Side-chain replacements in a minibinder against a RelE/ParE family toxin

The site on this bacterial type II toxin-antitoxin system RelE/ParE family toxin poses a mixed chemical problem. Its helices present aliphatic and aromatic side chains among polar ones, while its strands offer backbone hydrogen bonds beside both acidic and basic groups. A binder must cover the nonpolar surface without leaving buried polar groups unpaired.

Target sequence: MAYRVDISIPALADAEDAYFWVKHHSPTTAGDWYEGLLSAINSLENSPLRCPLAPENADVTLEVRQLLYGKRQQQYRVLFGIEYDDEAGEQIVRVYRIWHSARRKATAEDIKEGHVKQGP

Starting design, a 94-residue minibinder: MPLFIRNEEIVLNLAKKELTPEEFAEELSKRLIEQAKKSGSSYVPLVYPYPGGKDEKTGKPEPSARLVKSENLNSERFLNFAKEVYKVLKKQLQ

All structures here are predictions, and every binding outcome is inferred from them without measurement. Each trial modifies the parent, the best design up to that point.

In the starting model, the binder's M1, P2 and F4 lie against a patch formed by target E16, Y19, F20 and Y34. Binder Y43 rests on target L38, S39 and N42. The binder's third strand pairs with the target backbone through A65 and sets L67 against target I7, L38 and I41.

Trial 1 makes the replacement V47S in the binder's first strand, and computed binding goes down. Valine packs against target I9, whereas serine only grazes it. A small hydroxyl side chain is probably a poor cover for this hydrocarbon surface, even though binder F4 picks up contact with target F20.

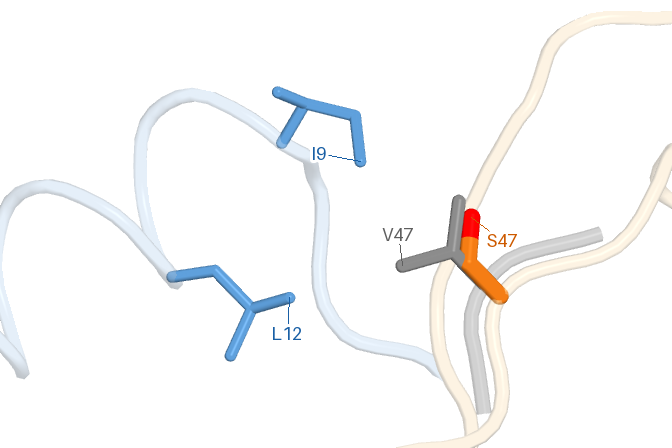
V47S beside target I9 and L12, with the old side chain in gray, the new one in orange and target residues in blue. Only one of the repeated predictions is pictured each time, with dashes for its possible hydrogen bonds; the discussion ignores those that don't recur across predictions.

Trial 2, S64P in the third strand, comes out behind in the prediction. Serine lies lightly against target D6, I7 and I9, and the proline variant cannot be placed reliably. Proline lacks an amide hydrogen and restricts the backbone, which may distort the strand next to the pairing residue A65.

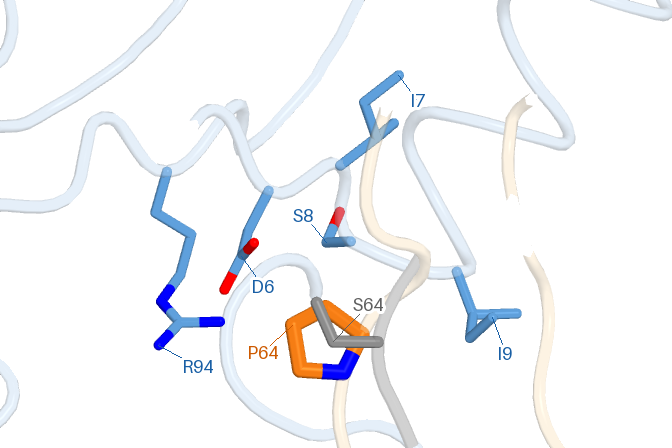
S64P with target D6, I7, S8, I9 and R94.

In trial 3, Y48K in the first strand reduces predicted binding. The tyrosine only brushes target R4 and D6, and with lysine the binding mode is uncertain. A positive charge near the arginine, or the loss of a ring that supports the binder's sheet, could be responsible.

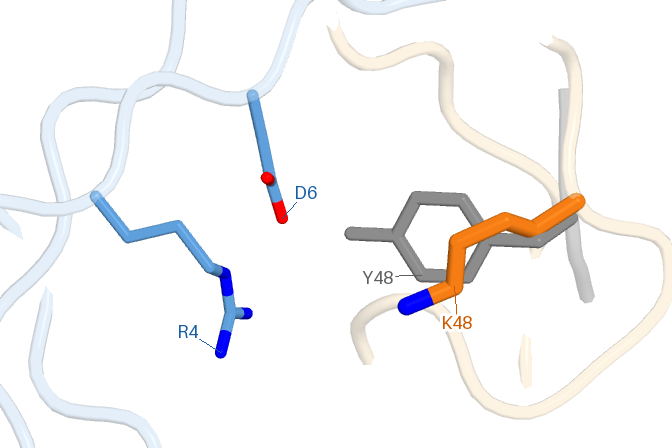
Y48K with target R4 and D6.

Trial 4 introduces L67M and gives a predicted loss. Leucine sits among target I7, L38 and I41, while methionine yields no dependable model of the complex. Both are hydrophobic, so the preference may be for leucine's compact, branched shape.

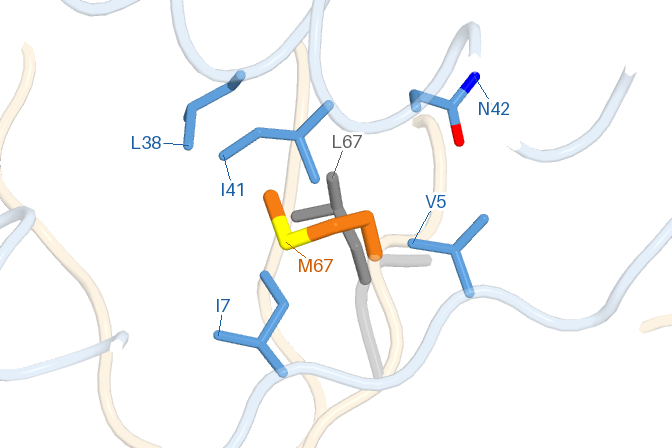
L67M with target V5, I7, L38, I41 and N42.

Trial 5 combines F4Y, in the N-terminal loop, with Y43K, in the first strand, and computed binding falls sharply. In the parent, F4 meets target E16 and Y34, and Y43 covers target L38, S39 and N42. The variant's placement is unreliable. An added hydroxyl or the exchange of a packed ring for a charge could each be costly, and this trial cannot separate them.

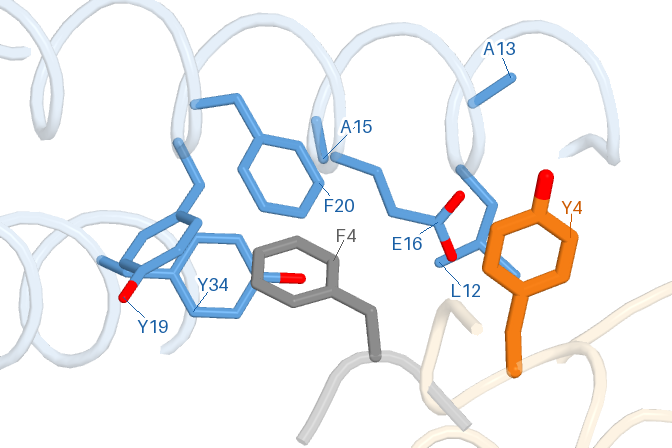
F4Y, with the variant laid onto the parent's pose, near target L12, A13, A15, E16, Y19, F20 and Y34.

With R77H in the third helix, trial 6 leaves predicted binding essentially unchanged. Neither side chain keeps a consistent hold on the target, so in this parent there is little to lose.

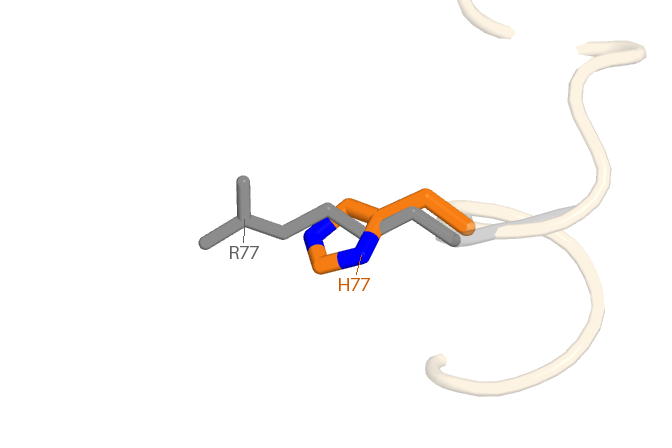
R77H, with the old binder laid onto the new pose and no target residue close enough to draw.

Trial 7, Y50A in the first strand, comes out about level in the prediction. A glancing contact with target D85 gives way to one with target R94, suggesting that the ring contributes little here.

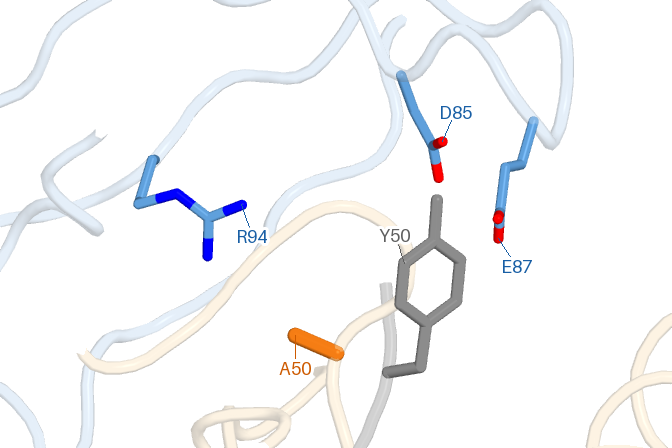
Y50A with target D85, E87 and R94.

Trial 8 places G52W in a loop, with no appreciable change in computed binding. Neither glycine nor tryptophan engages the target consistently. The binder shifts and its L3 meets target Y34, but without net benefit.

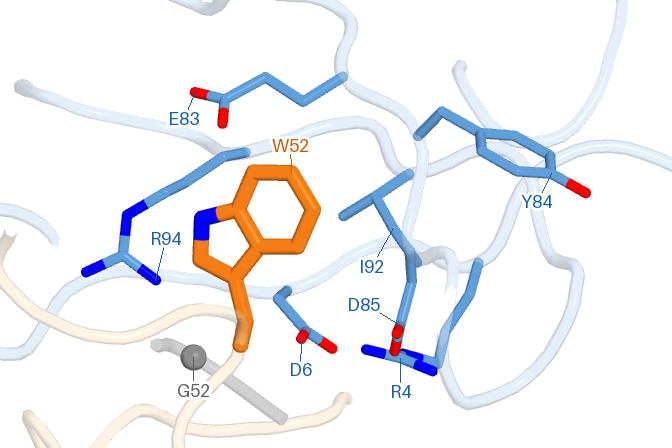
G52W with target R4, D6, E83, Y84, D85, I92 and R94.

For the loop replacement E56L in trial 9, predicted binding holds steady. Leucine, like glutamate, finds no lasting partner on the target. Binder E62 gains contact with target H115, apparently to little effect.

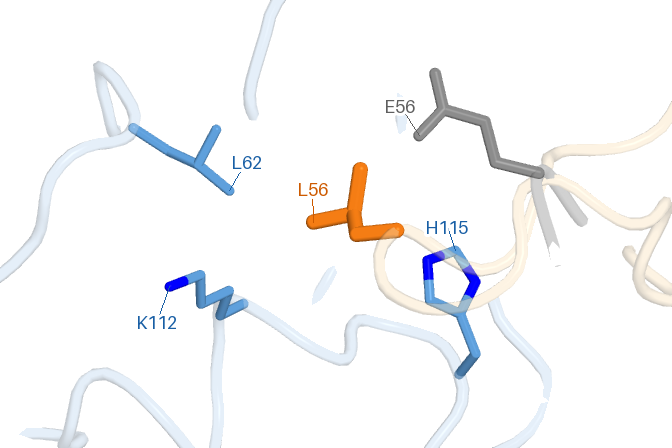
E56L, with the old binder laid onto the new pose, near target L62, K112 and H115.

Trial 10 tests Y50M, and the prediction is about even with the parent. Methionine packs against target R94, where tyrosine only skims target D85, and binder F4 reaches target F20. Together with the alanine variant, this suggests that position 50 is permissive in this parent.

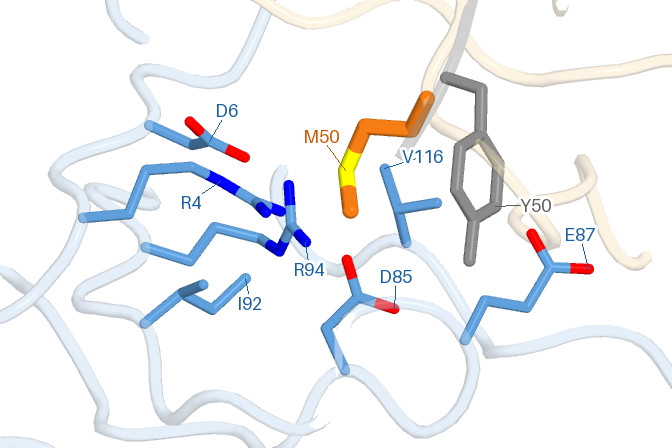
Y50M with target R4, D6, D85, E87, I92, R94 and V116.

In trial 11, F4L leaves computed binding much as it was. Phenylalanine's packing on target E16 and Y34 is reduced to leucine's light contact with target L12 and E16. The ring therefore seems dispensable, although the contacts do not explain why the loss is tolerated.

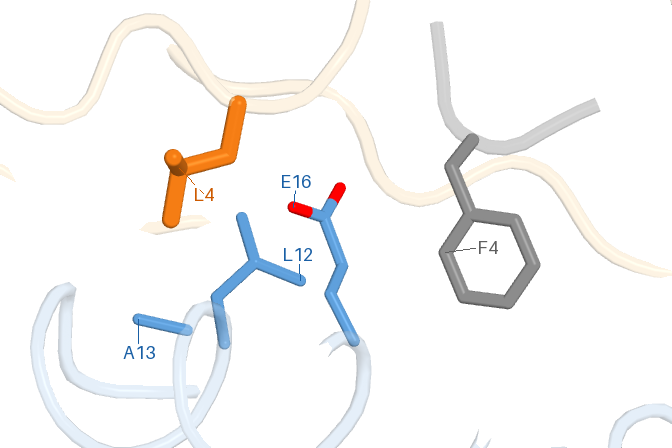
F4L, with the old binder laid onto the new pose, near target L12, A13 and E16.

Trial 12 puts E62Y in the third strand, and predicted binding is improved. Glutamate has no consistent target contact, whereas tyrosine hydrogen-bonds to the backbone of target H115 and packs on V116. A ring bearing a hydroxyl can supply both nonpolar surface and a hydrogen bond, which plausibly suits this C-terminal loop of the target. E62Y is carried forward.

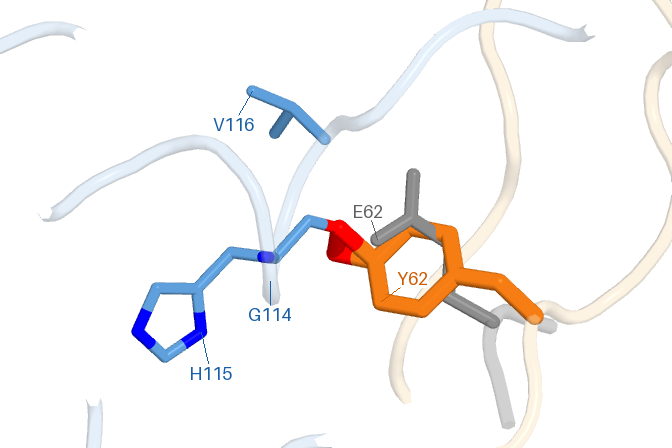
E62Y with target G114, H115 and V116.

Trial 13 pairs V47I in the first strand with E84R in the third helix, for a large predicted gain. In this parent, valine only grazes target I9 and L12; isoleucine, one carbon larger, packs against both. Binder E84 has no regular partner, but arginine forms a salt bridge with target E90 and rests on A88, despite lying near the like charge of target R4.

Elsewhere, binder Y43, Y48 and S64 gain hydrogen bonds to target S39, R4 and D6, respectively. Binder S64 loses its bond to the target I7 backbone, and binder L67 its contact with target L38. Fuller packing and charge pairing are both plausible causes of the gain, but neither replacement is tested alone. Both enter the parent.

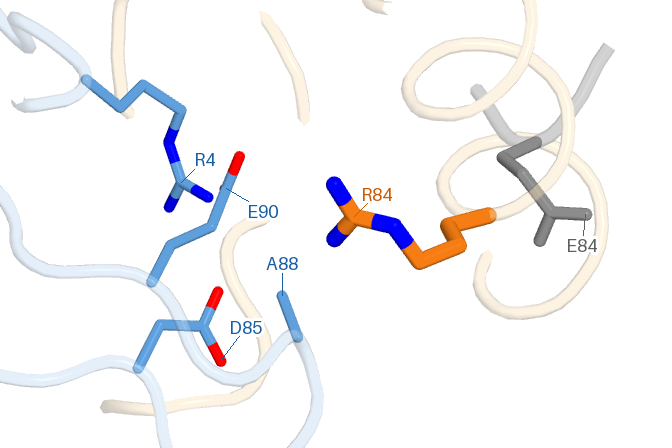
E84R with target R4, D85, A88 and E90.

In trial 14, I10E in the first helix raises computed binding. Neither residue makes steady contact with the target, so direct contacts do not explain the result. Binder Y50 gains a hydrogen bond to target E83 while binder P45 leaves target L12, which may reflect an indirect adjustment of the interface. I10E is kept.

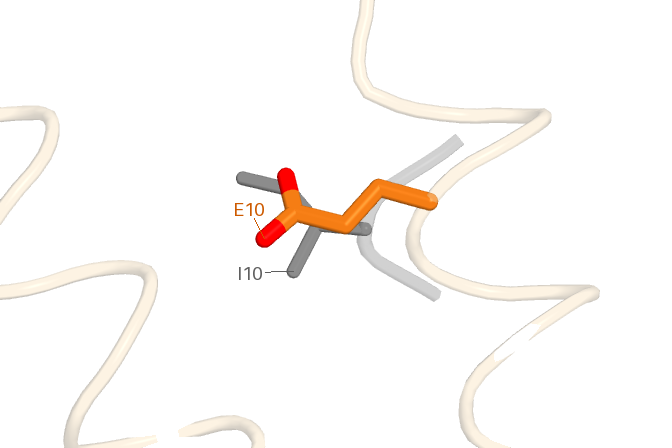
I10E, with no target residue close enough to draw.

Trial 15, L67Y, comes out far behind in the prediction. Leucine pairs backbone to backbone with target V5 and packs on I7, I41 and N42. Tyrosine instead packs on target I7, L12 and L38 and makes a backbone hydrogen bond with N42, giving up the V5 pairing. The hydrogen bonds from binder Y43 to target S39 and from binder Y48 to target R4 also disappear, and new contacts by binder Y50 and S64 do not compensate. As with methionine, the likely problem is shape, here a ring too long for the space leucine fills.

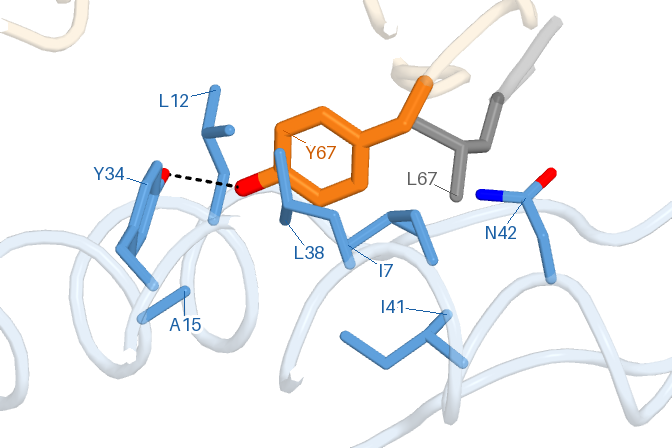
L67Y with target I7, L12, A15, Y34, L38, I41 and N42.

With the loop replacement P51V in trial 16, predicted binding is reduced. Proline just reaches target E87. Valine makes a backbone hydrogen bond with target R4, and binder R84 gains a salt bridge to target D85, but binder Y48 loses its bond to R4. Proline may help by holding the loop in shape, a role the new polar contacts seem not to offset.

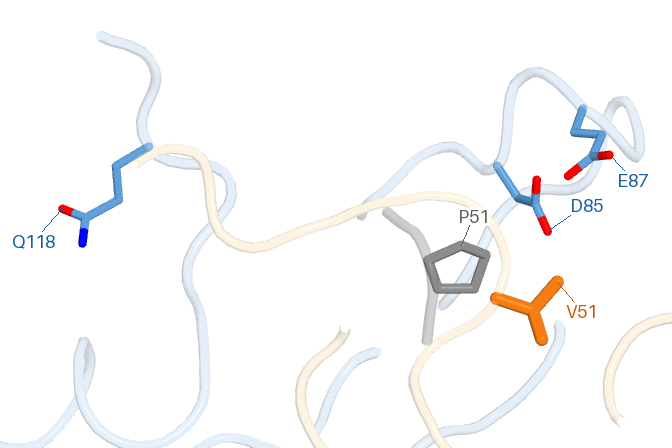
P51V with target D85, E87 and Q118.

Trial 17 makes K54S in the second strand, and computed binding barely moves. Lysine lies against target Q118 and serine does not, so this contact appears to matter little.

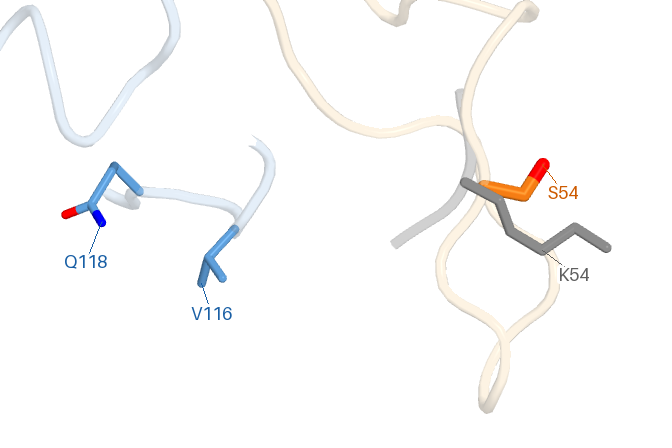
K54S with target V116 and Q118.

The best design overall carries I10E, V47I, E62Y and E84R. It comes out far ahead of the starting design in the prediction, and its interface is modelled with confidence.

Final design: MPLFIRNEEEVLNLAKKELTPEEFAEELSKRLIEQAKKSGSSYVPLIYPYPGGKDEKTGKPYPSARLVKSENLNSERFLNFAKRVYKVLKKQLQ

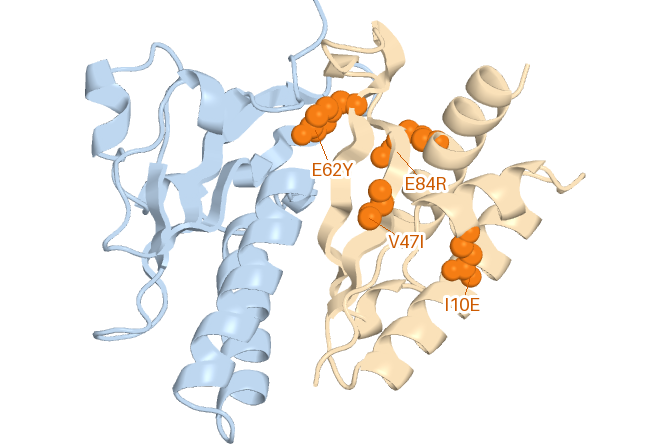
The whole final complex, with the target in pale blue, the binder in pale orange and side chains that differ from the start as orange spheres.

The predictions favor a binder that pairs its A65 and L67 backbone with target I7 and V5 and fits branched hydrophobic side chains alongside. Leucine is preferred at binder position 67, against target I7 and I41. At position 47, target I9 and L12 call for valine or isoleucine, the latter supported only in combination with arginine at 84, which pairs with target E90. Tyrosine at 62 is favored against the target loop around H115, and glutamate at 10 helps for reasons that remain unclear.

Around this core, the final model uses binder Y43 over target L38, S39 and N42, Y48 for hydrogen bonds to target R4 and D6, and S64 for bonds to target D6 and R94. The binder's N-terminal residues cover target Y19, F20 and Y34, with leucine tolerated at position 4. Positions 50, 52, 54, 56 and 77 accept the replacements tried, although 50, 52 and 77 gain hydrogen bonds in the final model and may be less forgiving there. The predictions argue against serine at 47, lysine at 48, valine for the proline at 51, proline at 64, methionine or tyrosine at 67, and the combination of F4Y with Y43K.